Mutating a minibinder against a Streptomyces response regulatory domain

The surface this binder covers is a largely nonpolar stretch of beta strand, together with the helices and loops around it. It belongs to a response regulatory domain-containing protein from an unclassified Streptomyces, and the sequence shown may be one domain of that protein.

Target sequence: MLERRPVMILLDAPTTEAEGLAGLVRAASLIAPVAVLRHEGRDAVAAFTAGAFDVFDRQIPAAELAWRIHANLRRCPPLPVPLTPAGGTASQRLLFDVITRAQAPVCCHHLRLLLGTPFLPMTLRALKARIQRLLPVFADHGLTLIVDQQWGLATYRTRSAKGPGTGAS

Starting binder, 83 residues: MEREFDPDDPDSVVVRPLGPDGDELDATMSPAAFRRAYGDAAALLARAGVYLVVIEDPDGLYLVSPPHDLDGRRFRARERRLR

Backbone model:
Amino acid sequence: MLERRPVMILLDAPTTEAEGLAGLVRAASLIAPVAVLRHEGRDAVAAFTAGAFDVFDRQIPAAELAWRIHANLRRCPPLPVPLTPAGGTASQRLLFDVITRAQAPVCCHHLRLLLGTPFLPMTLRALKARIQRLLPVFADHGLTLIVDQQWGLATYRTRSAKGPGTGAS
Amino acid sequence: MEREFDPDDPDSVVVRPLGPDGDELDATMSPAAFRRAYGDAAALLARAGVYLVVIEDPDGLYLVSPPHDLDGRRFRARERRLR
């Protein structure tokens, strides 16, 4: 069974302050392109700075929204094919996919938002336990997990576990 | 399109067609049915309550949202005409 992903995510968080909005945009961007539905009185700069590809007025007519989504999808490159991890829970498969496909180191706070909710992010202890269980899975795919930690902020990325001239596909 | 839902399940989602004509009716899906059809990532995002998820089927694009109003000002003004 192929893992499906959303083609786009719209963020509608009218009560979230600008800093929290940026975290939500960055967390969801690990899965798919993010646009923000702009609430009254909010400016678009924070959303774009956080990496949103577009900002829509929350009152946008449905036909216009549909047209803009279709136009944006024609311009986006196809999503990369996910690596197929061996077994595990849905959250573990997602976590593996997100970390291995990321173009930049993945922040632990964004993973906590993804695997929990905005109101109850996953605890750091629970996230670390899930990542620990993924270490053999990374190794089985020829990858080494690199953790870079500074003052309570951890980031995750992978690299090839083998030296020059070796690569498993 | 097969849809299973439980109106009393707080985790049910509403699936709305995105198209210029607005011909299709809204539907609800249980979390399990949604996960089976569209995958774990979409299901996790929909449960967060702040994400509206766009999914693609062979017959078009769909917008998936929670059934409850997030703030009384949620994205309902763009509802398509119902048949």

All structures and binding effects here are computed, and none is measured. At the start, the binder's third strand pairs with the target backbone at Val7, Met8 and Leu10, and its second helix lies alongside. Each variant is built on the baseline, the best design so far, and compared with it. Mutations always refer to the binder.

The first variant, p.Asp40Leu, probably binds the target more tightly, according to the prediction. In the second helix, Asp40 forms a salt bridge with target Arg93 and packs on Ala90. Leucine keeps the backbone hydrogen bond to target Glu3 and, in a shifted pose, packs against Glu3, Arg93, Leu94 and Asp97. Nonpolar packing seems worth more here than the salt bridge, perhaps because acidic target residues are also close. Leu40 joins the baseline.

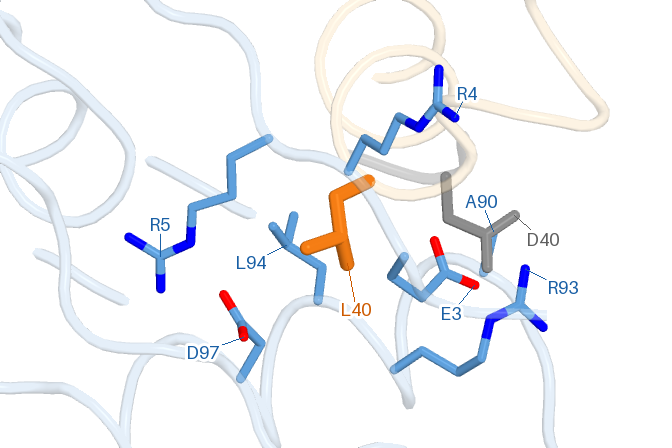
The mutation p.Asp40Leu near target Glu3, Arg93, Leu94 and Asp97, with the old side chain gray, the new one orange and target residues blue. In every panel, a dashed line is a polar contact in that particular model; only those that persist from model to model count as bonds in the text.

Applied together to the baseline, p.Leu40Asp, p.Tyr51Val and p.Leu52Phe are predicted to disfavor binding strongly. The restored aspartate sits near the like charge of target Glu3. In the pairing strand, valine gives up the tyrosine's packing on target Ile9, Leu11 and Ala28. Phe52 adds contacts with target Leu10, Asp12 and Leu37, which apparently cannot compensate. The baseline stays.

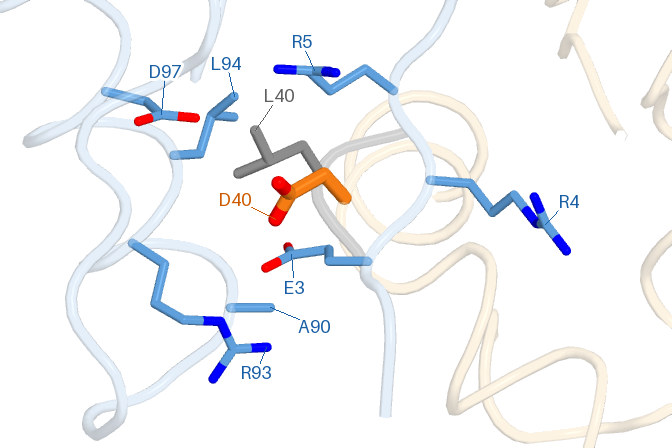
The mutation p.Leu40Asp near target Glu3, Arg93, Leu94 and Asp97.

When p.Val50Gly modifies the binder, predicted affinity holds about steady. Val50, in the loop before the pairing strand, packs on target Leu11, Ala13 and Pro118. Glycine loses that packing but keeps the backbone hydrogen bond to target Asp12, which may suffice in this pose. Valine is retained.

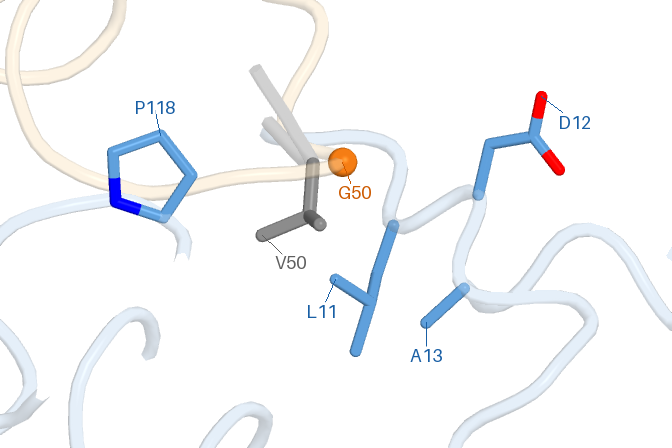
The mutation p.Val50Gly beside target Leu11, Asp12, Ala13 and Pro118.

With p.Ala37Lys, the binder is expected to hold the target more tightly. Ala37, in the first helix, makes a backbone hydrogen bond to target Arg4, whereas lysine only grazes that residue, so its own contacts do not explain the gain. The benefit may come from a shift in pose, which moves binder Leu40 onto target Ala90 and Ser91 and binder Ala41 onto Ile31. Lys37 is carried forward.

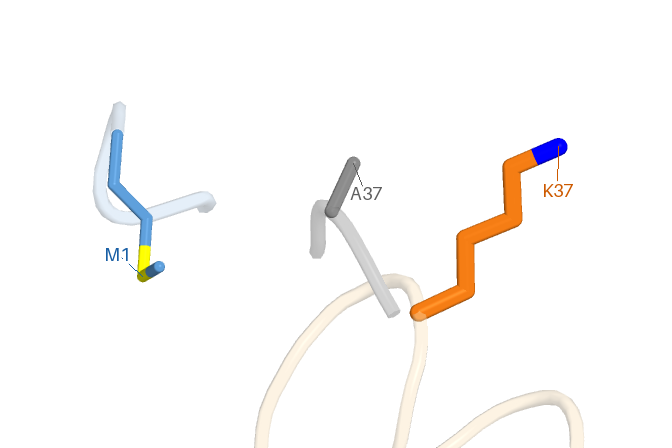
The mutation p.Ala37Lys with target Met1.

Added to this baseline, p.Ile55Phe is roughly neutral for predicted binding. In the pairing strand, isoleucine touches target Pro6, while the broader ring also covers Arg4 and Arg5. Binder Tyr62 gains a hydrogen bond to target Arg4, but other contacts disappear, including binder Leu18 against target Ala66. Gains and losses may cancel, and the mutation is not kept.

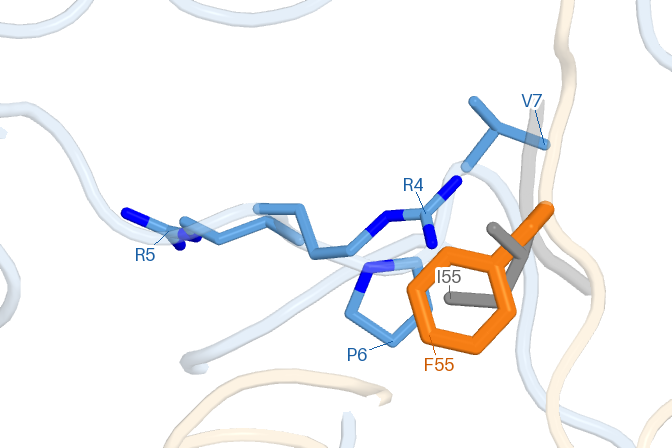
The mutation p.Ile55Phe beside target Arg4, Arg5, Pro6 and Val7.

Next, p.Val50Gly is introduced into the Lys37 baseline, and computed affinity falls. Valine now packs on target Leu24 as well as Leu11 and Ala13. Glycine keeps just the backbone bond to Asp12, and the pose shifts, taking binder Leu40 off target Ala90 and Ser91 and binder Ala41 off Ile31. Valine seems to help hold this newer arrangement, so it stays.

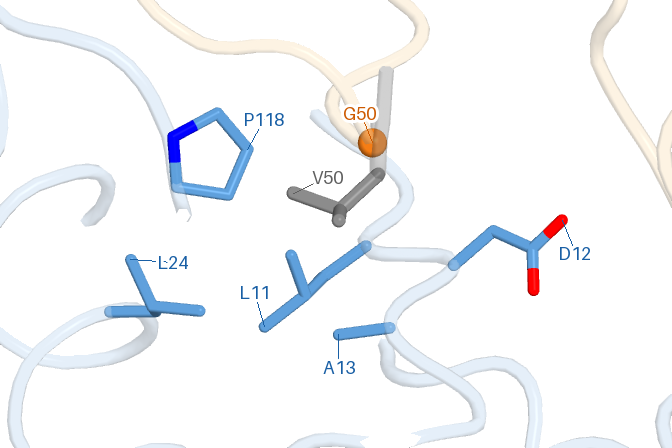
The mutation p.Val50Gly beside target Leu11, Asp12, Ala13, Leu24 and Pro118.

The combination of p.Asp26Glu, p.Leu52Asn and p.Ile55Phe probably tightens binding, as modelled. Position 26, in the second strand, has no lasting target contact with either residue. Asn52 keeps the strand pairing with target Leu10 and trades leucine's packing for a further hydrogen bond to that backbone, a natural role for an amide. Phe55 again covers target Arg4, Arg5 and Pro6, and the pose shifts. Since Phe55 was neutral alone, Asn52 is a plausible contributor, but no variant isolates it. All three enter the baseline.

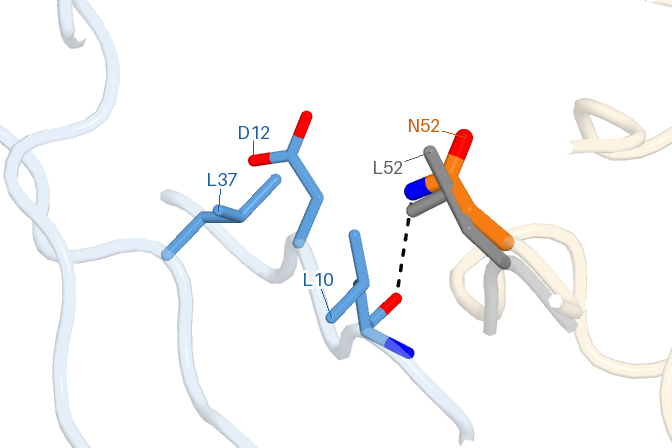
The mutation p.Leu52Asn beside target Leu10, Asp12 and Leu37.

Applied to the new baseline, p.Tyr38Phe, p.Val50Gly and p.Pro67Met strongly disfavor binding in the model. Position 38, in the first helix, only brushes target Arg4 before and after, and loop position 67 has no steady target contact. Gly50 again sheds the valine's packing. As the pose shifts, binder Arg47 loses its hydrogen bonds to the target backbone at Leu115 and Gly116. This variant cannot apportion the blame, and it is discarded.

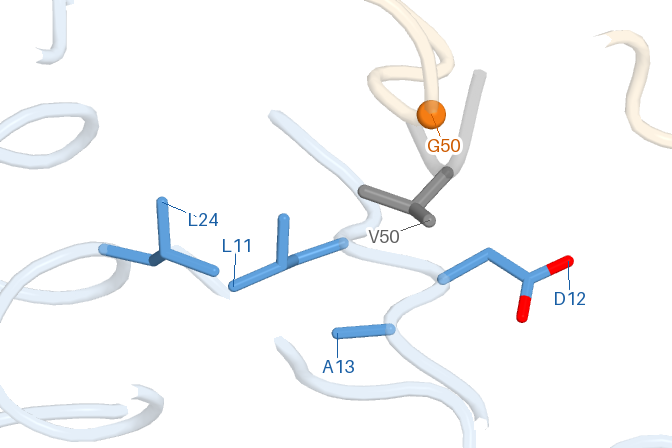
The mutation p.Val50Gly with target Leu11, Asp12, Ala13 and Leu24.

With p.Val50Gly as the only change to the same baseline, predicted affinity drops sharply. This time even the backbone bond to target Asp12 goes, along with the packing on Leu11, Ala13 and Leu24. Binder Arg47 also stops packing on target Gly116 and Thr117. Flexible glycine probably leaves the loop poorly anchored, showing how a mutation tolerated in one background can be costly in another. Val50 remains.

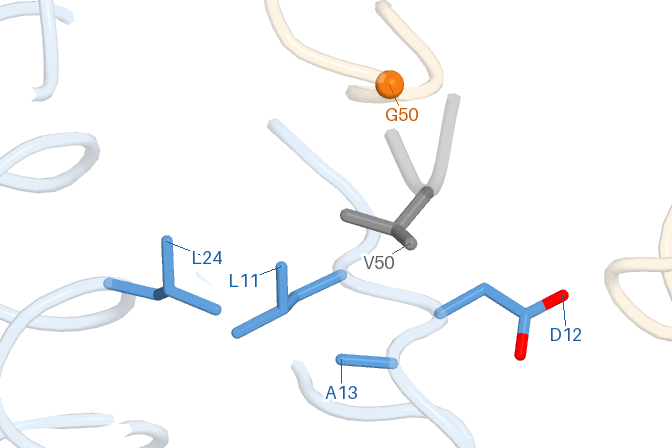
Position 50 in p.Val50Gly, drawn with target Leu11, Asp12, Ala13 and Leu24.

Together, p.Ala41Ser, p.Asn52Asp and p.Leu61Glu are expected to leave the binder holding the target far less tightly. In the second helix, Ser41 contacts target Leu94 in place of Ile31. Asp52 keeps the strand pairing but lacks the amide to donate the extra hydrogen bond to target Leu10. In the fourth strand, Glu61 replaces packing on target His70 with a hydrogen bond and still touches Leu73. The pose shifts, and burying more polar groups may be the cost, though their shares are unknown. None is kept.

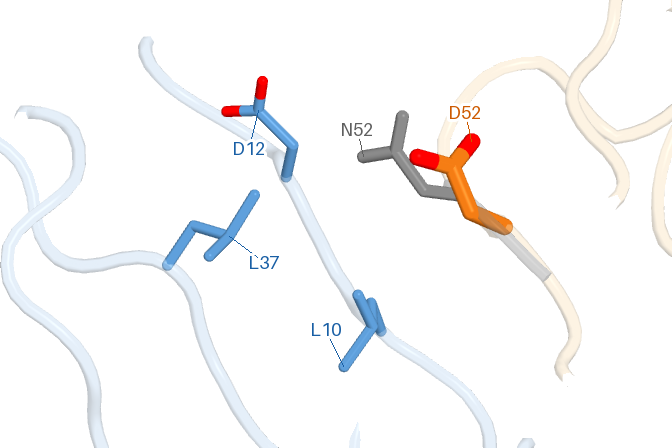
The mutation p.Asn52Asp beside target Leu10, Asp12 and Leu37.

Introduced into the baseline, p.Lys37Pro, p.Leu40Val and p.Arg83Glu weigh heavily against predicted binding. Pro37 makes only glancing contacts and may strain its helix. The shorter Val40 scarcely reaches target Leu94, losing leucine's packing on Ala90 and Ser91 and its backbone bond to Glu3. At the binder's end, Glu83 gains packing on target Ala66 and His70 and a hydrogen bond to His70, evidently too little to offset the rest. The baseline stands.

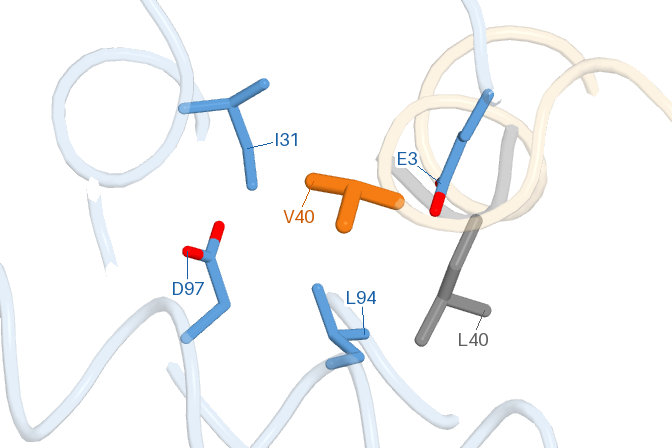
The mutation p.Leu40Val near target Glu3, Ile31, Leu94 and Asp97, with the old binder laid onto the new pose.

After p.Gly22Asp, computed affinity is about the same. Neither residue at this loop position makes steady contact with the target, so the added charge probably just faces solvent. Glycine stays.

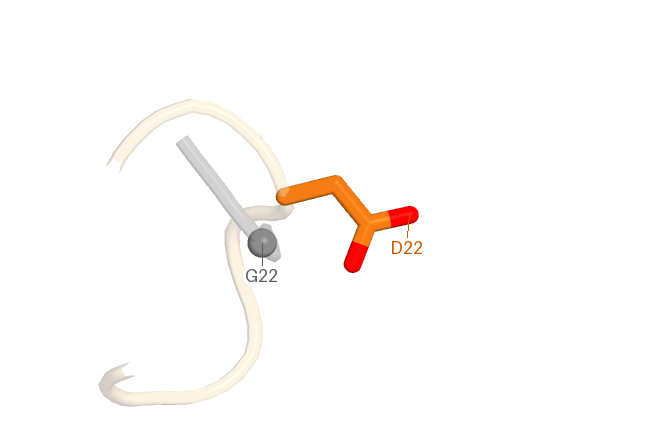
The mutation p.Gly22Asp, with no target residue close enough to draw.

On its own, p.Tyr38Phe is predicted to leave the binder gripping the target much less tightly. Tyrosine only brushes target Arg4, and losing so faint a contact hardly explains the effect. The pose shifts, however, and binder Leu40, Ala41 and Ala48 lose their packing on target Ser91, Ile31 and Pro118, respectively. The hydroxyl may help position the second helix indirectly. Tyr38 is retained.

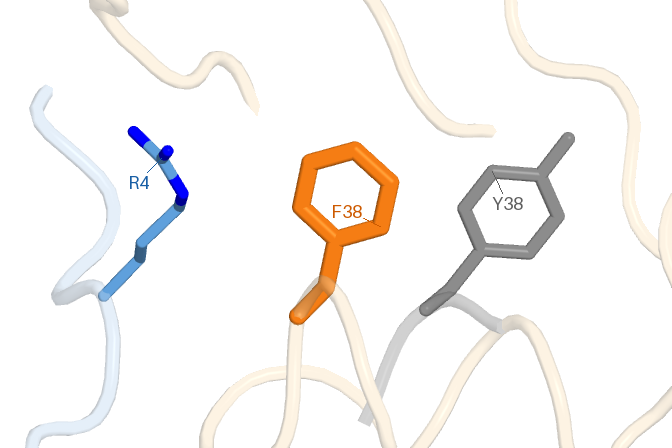
The mutation p.Tyr38Phe with target Arg4.

Applied to the baseline, p.Phe55Pro strongly disfavors modelled binding. The ring's packing on target Arg4, Arg5 and Pro6 dwindles to light touches around Pro6, and binder Tyr62 loses its hydrogen bond to Arg4. Since isoleucine served about as well as phenylalanine earlier, the trouble may include proline's poor fit in a strand as well as lost surface. Phe55 stays.

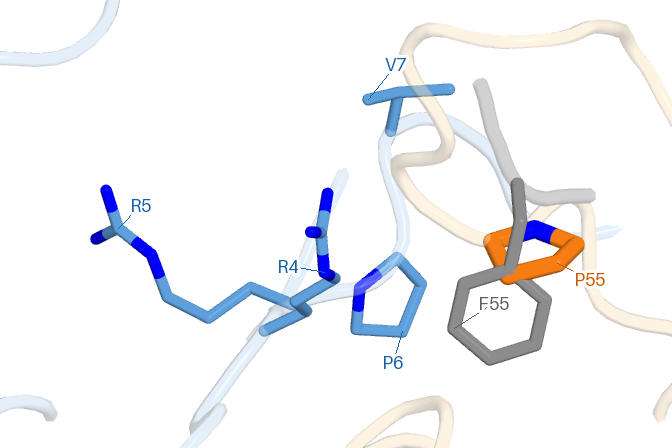
The mutation p.Phe55Pro beside target Arg4, Arg5, Pro6 and Val7.

When p.Asn52Phe, p.Phe55Asp and p.Leu61Pro modify the binder, its expected affinity falls steeply. The binder adopts a different pose, with Phe52 on target Pro6 and Ile9 and no longer hydrogen bonded to Leu10. Asp55 touches target Val7 instead of Arg4, Arg5 and Pro6, while Pro61 still meets His70 and Leu73. Aspartate and proline are poor strand formers and may disrupt the pairing, but the three effects cannot be separated. The variant is set aside.

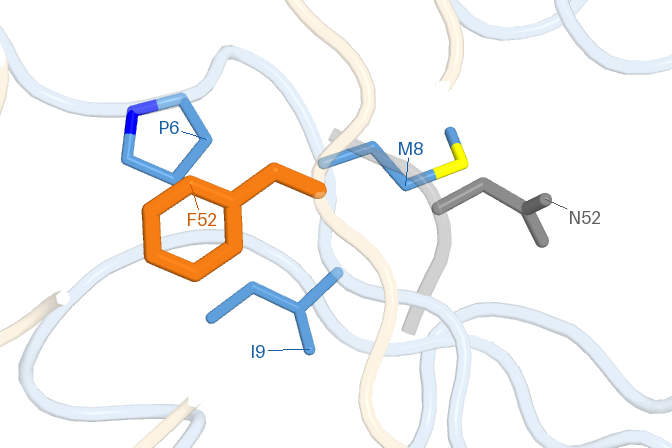
The mutation p.Asn52Phe near target Pro6, Met8 and Ile9, with the old binder laid onto the new pose.

With p.Val50Phe, the binder probably binds just about as tightly, by the prediction. The ring keeps the backbone bond to target Asp12 and the packing on Leu11 and Leu24, and exchanges Ala13 for Pro14, Pro118 and Phe119. The site appears to have room for a larger nonpolar side chain without rewarding it. Valine is kept.

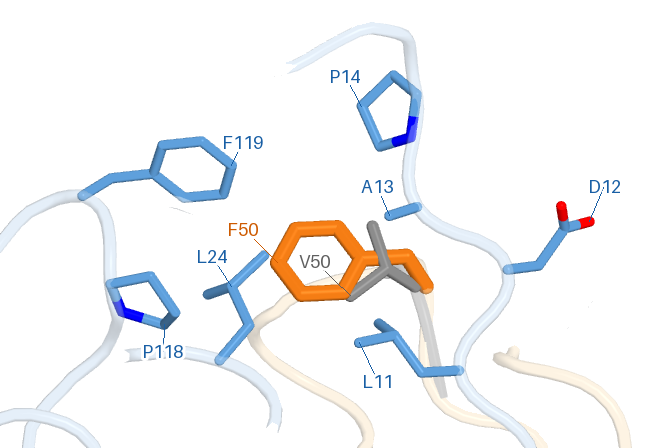
The mutation p.Val50Phe among target Leu11, Asp12, Ala13, Pro14, Leu24, Pro118 and Phe119.

The best design overall carries p.Asp26Glu, p.Ala37Lys, p.Asp40Leu, p.Leu52Asn and p.Ile55Phe. It is predicted to bind far better than the starting binder, and its interface is modelled with confidence.

Final binder: MEREFDPDDPDSVVVRPLGPDGDELEATMSPAAFRRKYGLAAALLARAGVYNVVFEDPDGLYLVSPPHDLDGRRFRARERRLR

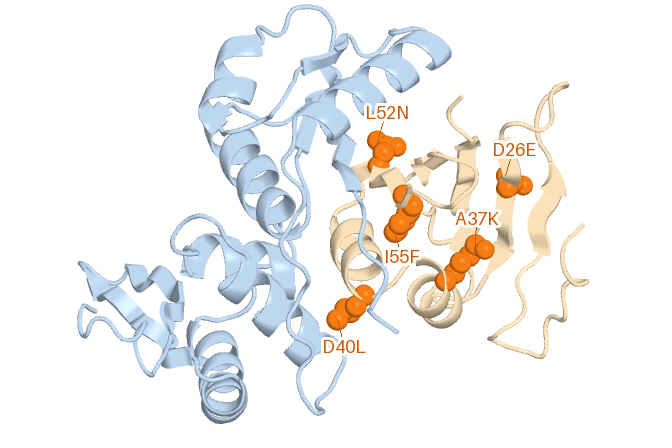
The whole final complex, with the target pale blue, the binder pale orange and the side chains that differ from the start as orange spheres.

Against this target, the predictions favor a binder that pairs its backbone with target Val7, Met8, Leu10 and Asp12, here through binder Val54, Asn52 and Val50. Position 50 does best with a nonpolar side chain, valine or phenylalanine, against target Leu11 and Leu24. Position 55 accepts isoleucine or phenylalanine over target Pro6. Tyr51 on target Ile9 and Ala28, the amide of Asn52, and Leu61 on target His70 and Leu73 all belong to the favored arrangement, although none is tested alone.

Beside the strand, the predictions favor leucine over aspartate at binder position 40, facing target Ala90, Ser91 and Leu94. Binder Ala41 and Leu45 cover target Ile31, and binder Arg47 hydrogen bonds to the target backbone from Leu114 to Gly116. Lys37 and Tyr38 are preferred despite making little contact, possibly because they influence the pose. The changes to avoid are glycine at 50, proline at 55, an acid at 40 and removal of the Tyr38 hydroxyl, with added acids or prolines in the contacting strands also suspect.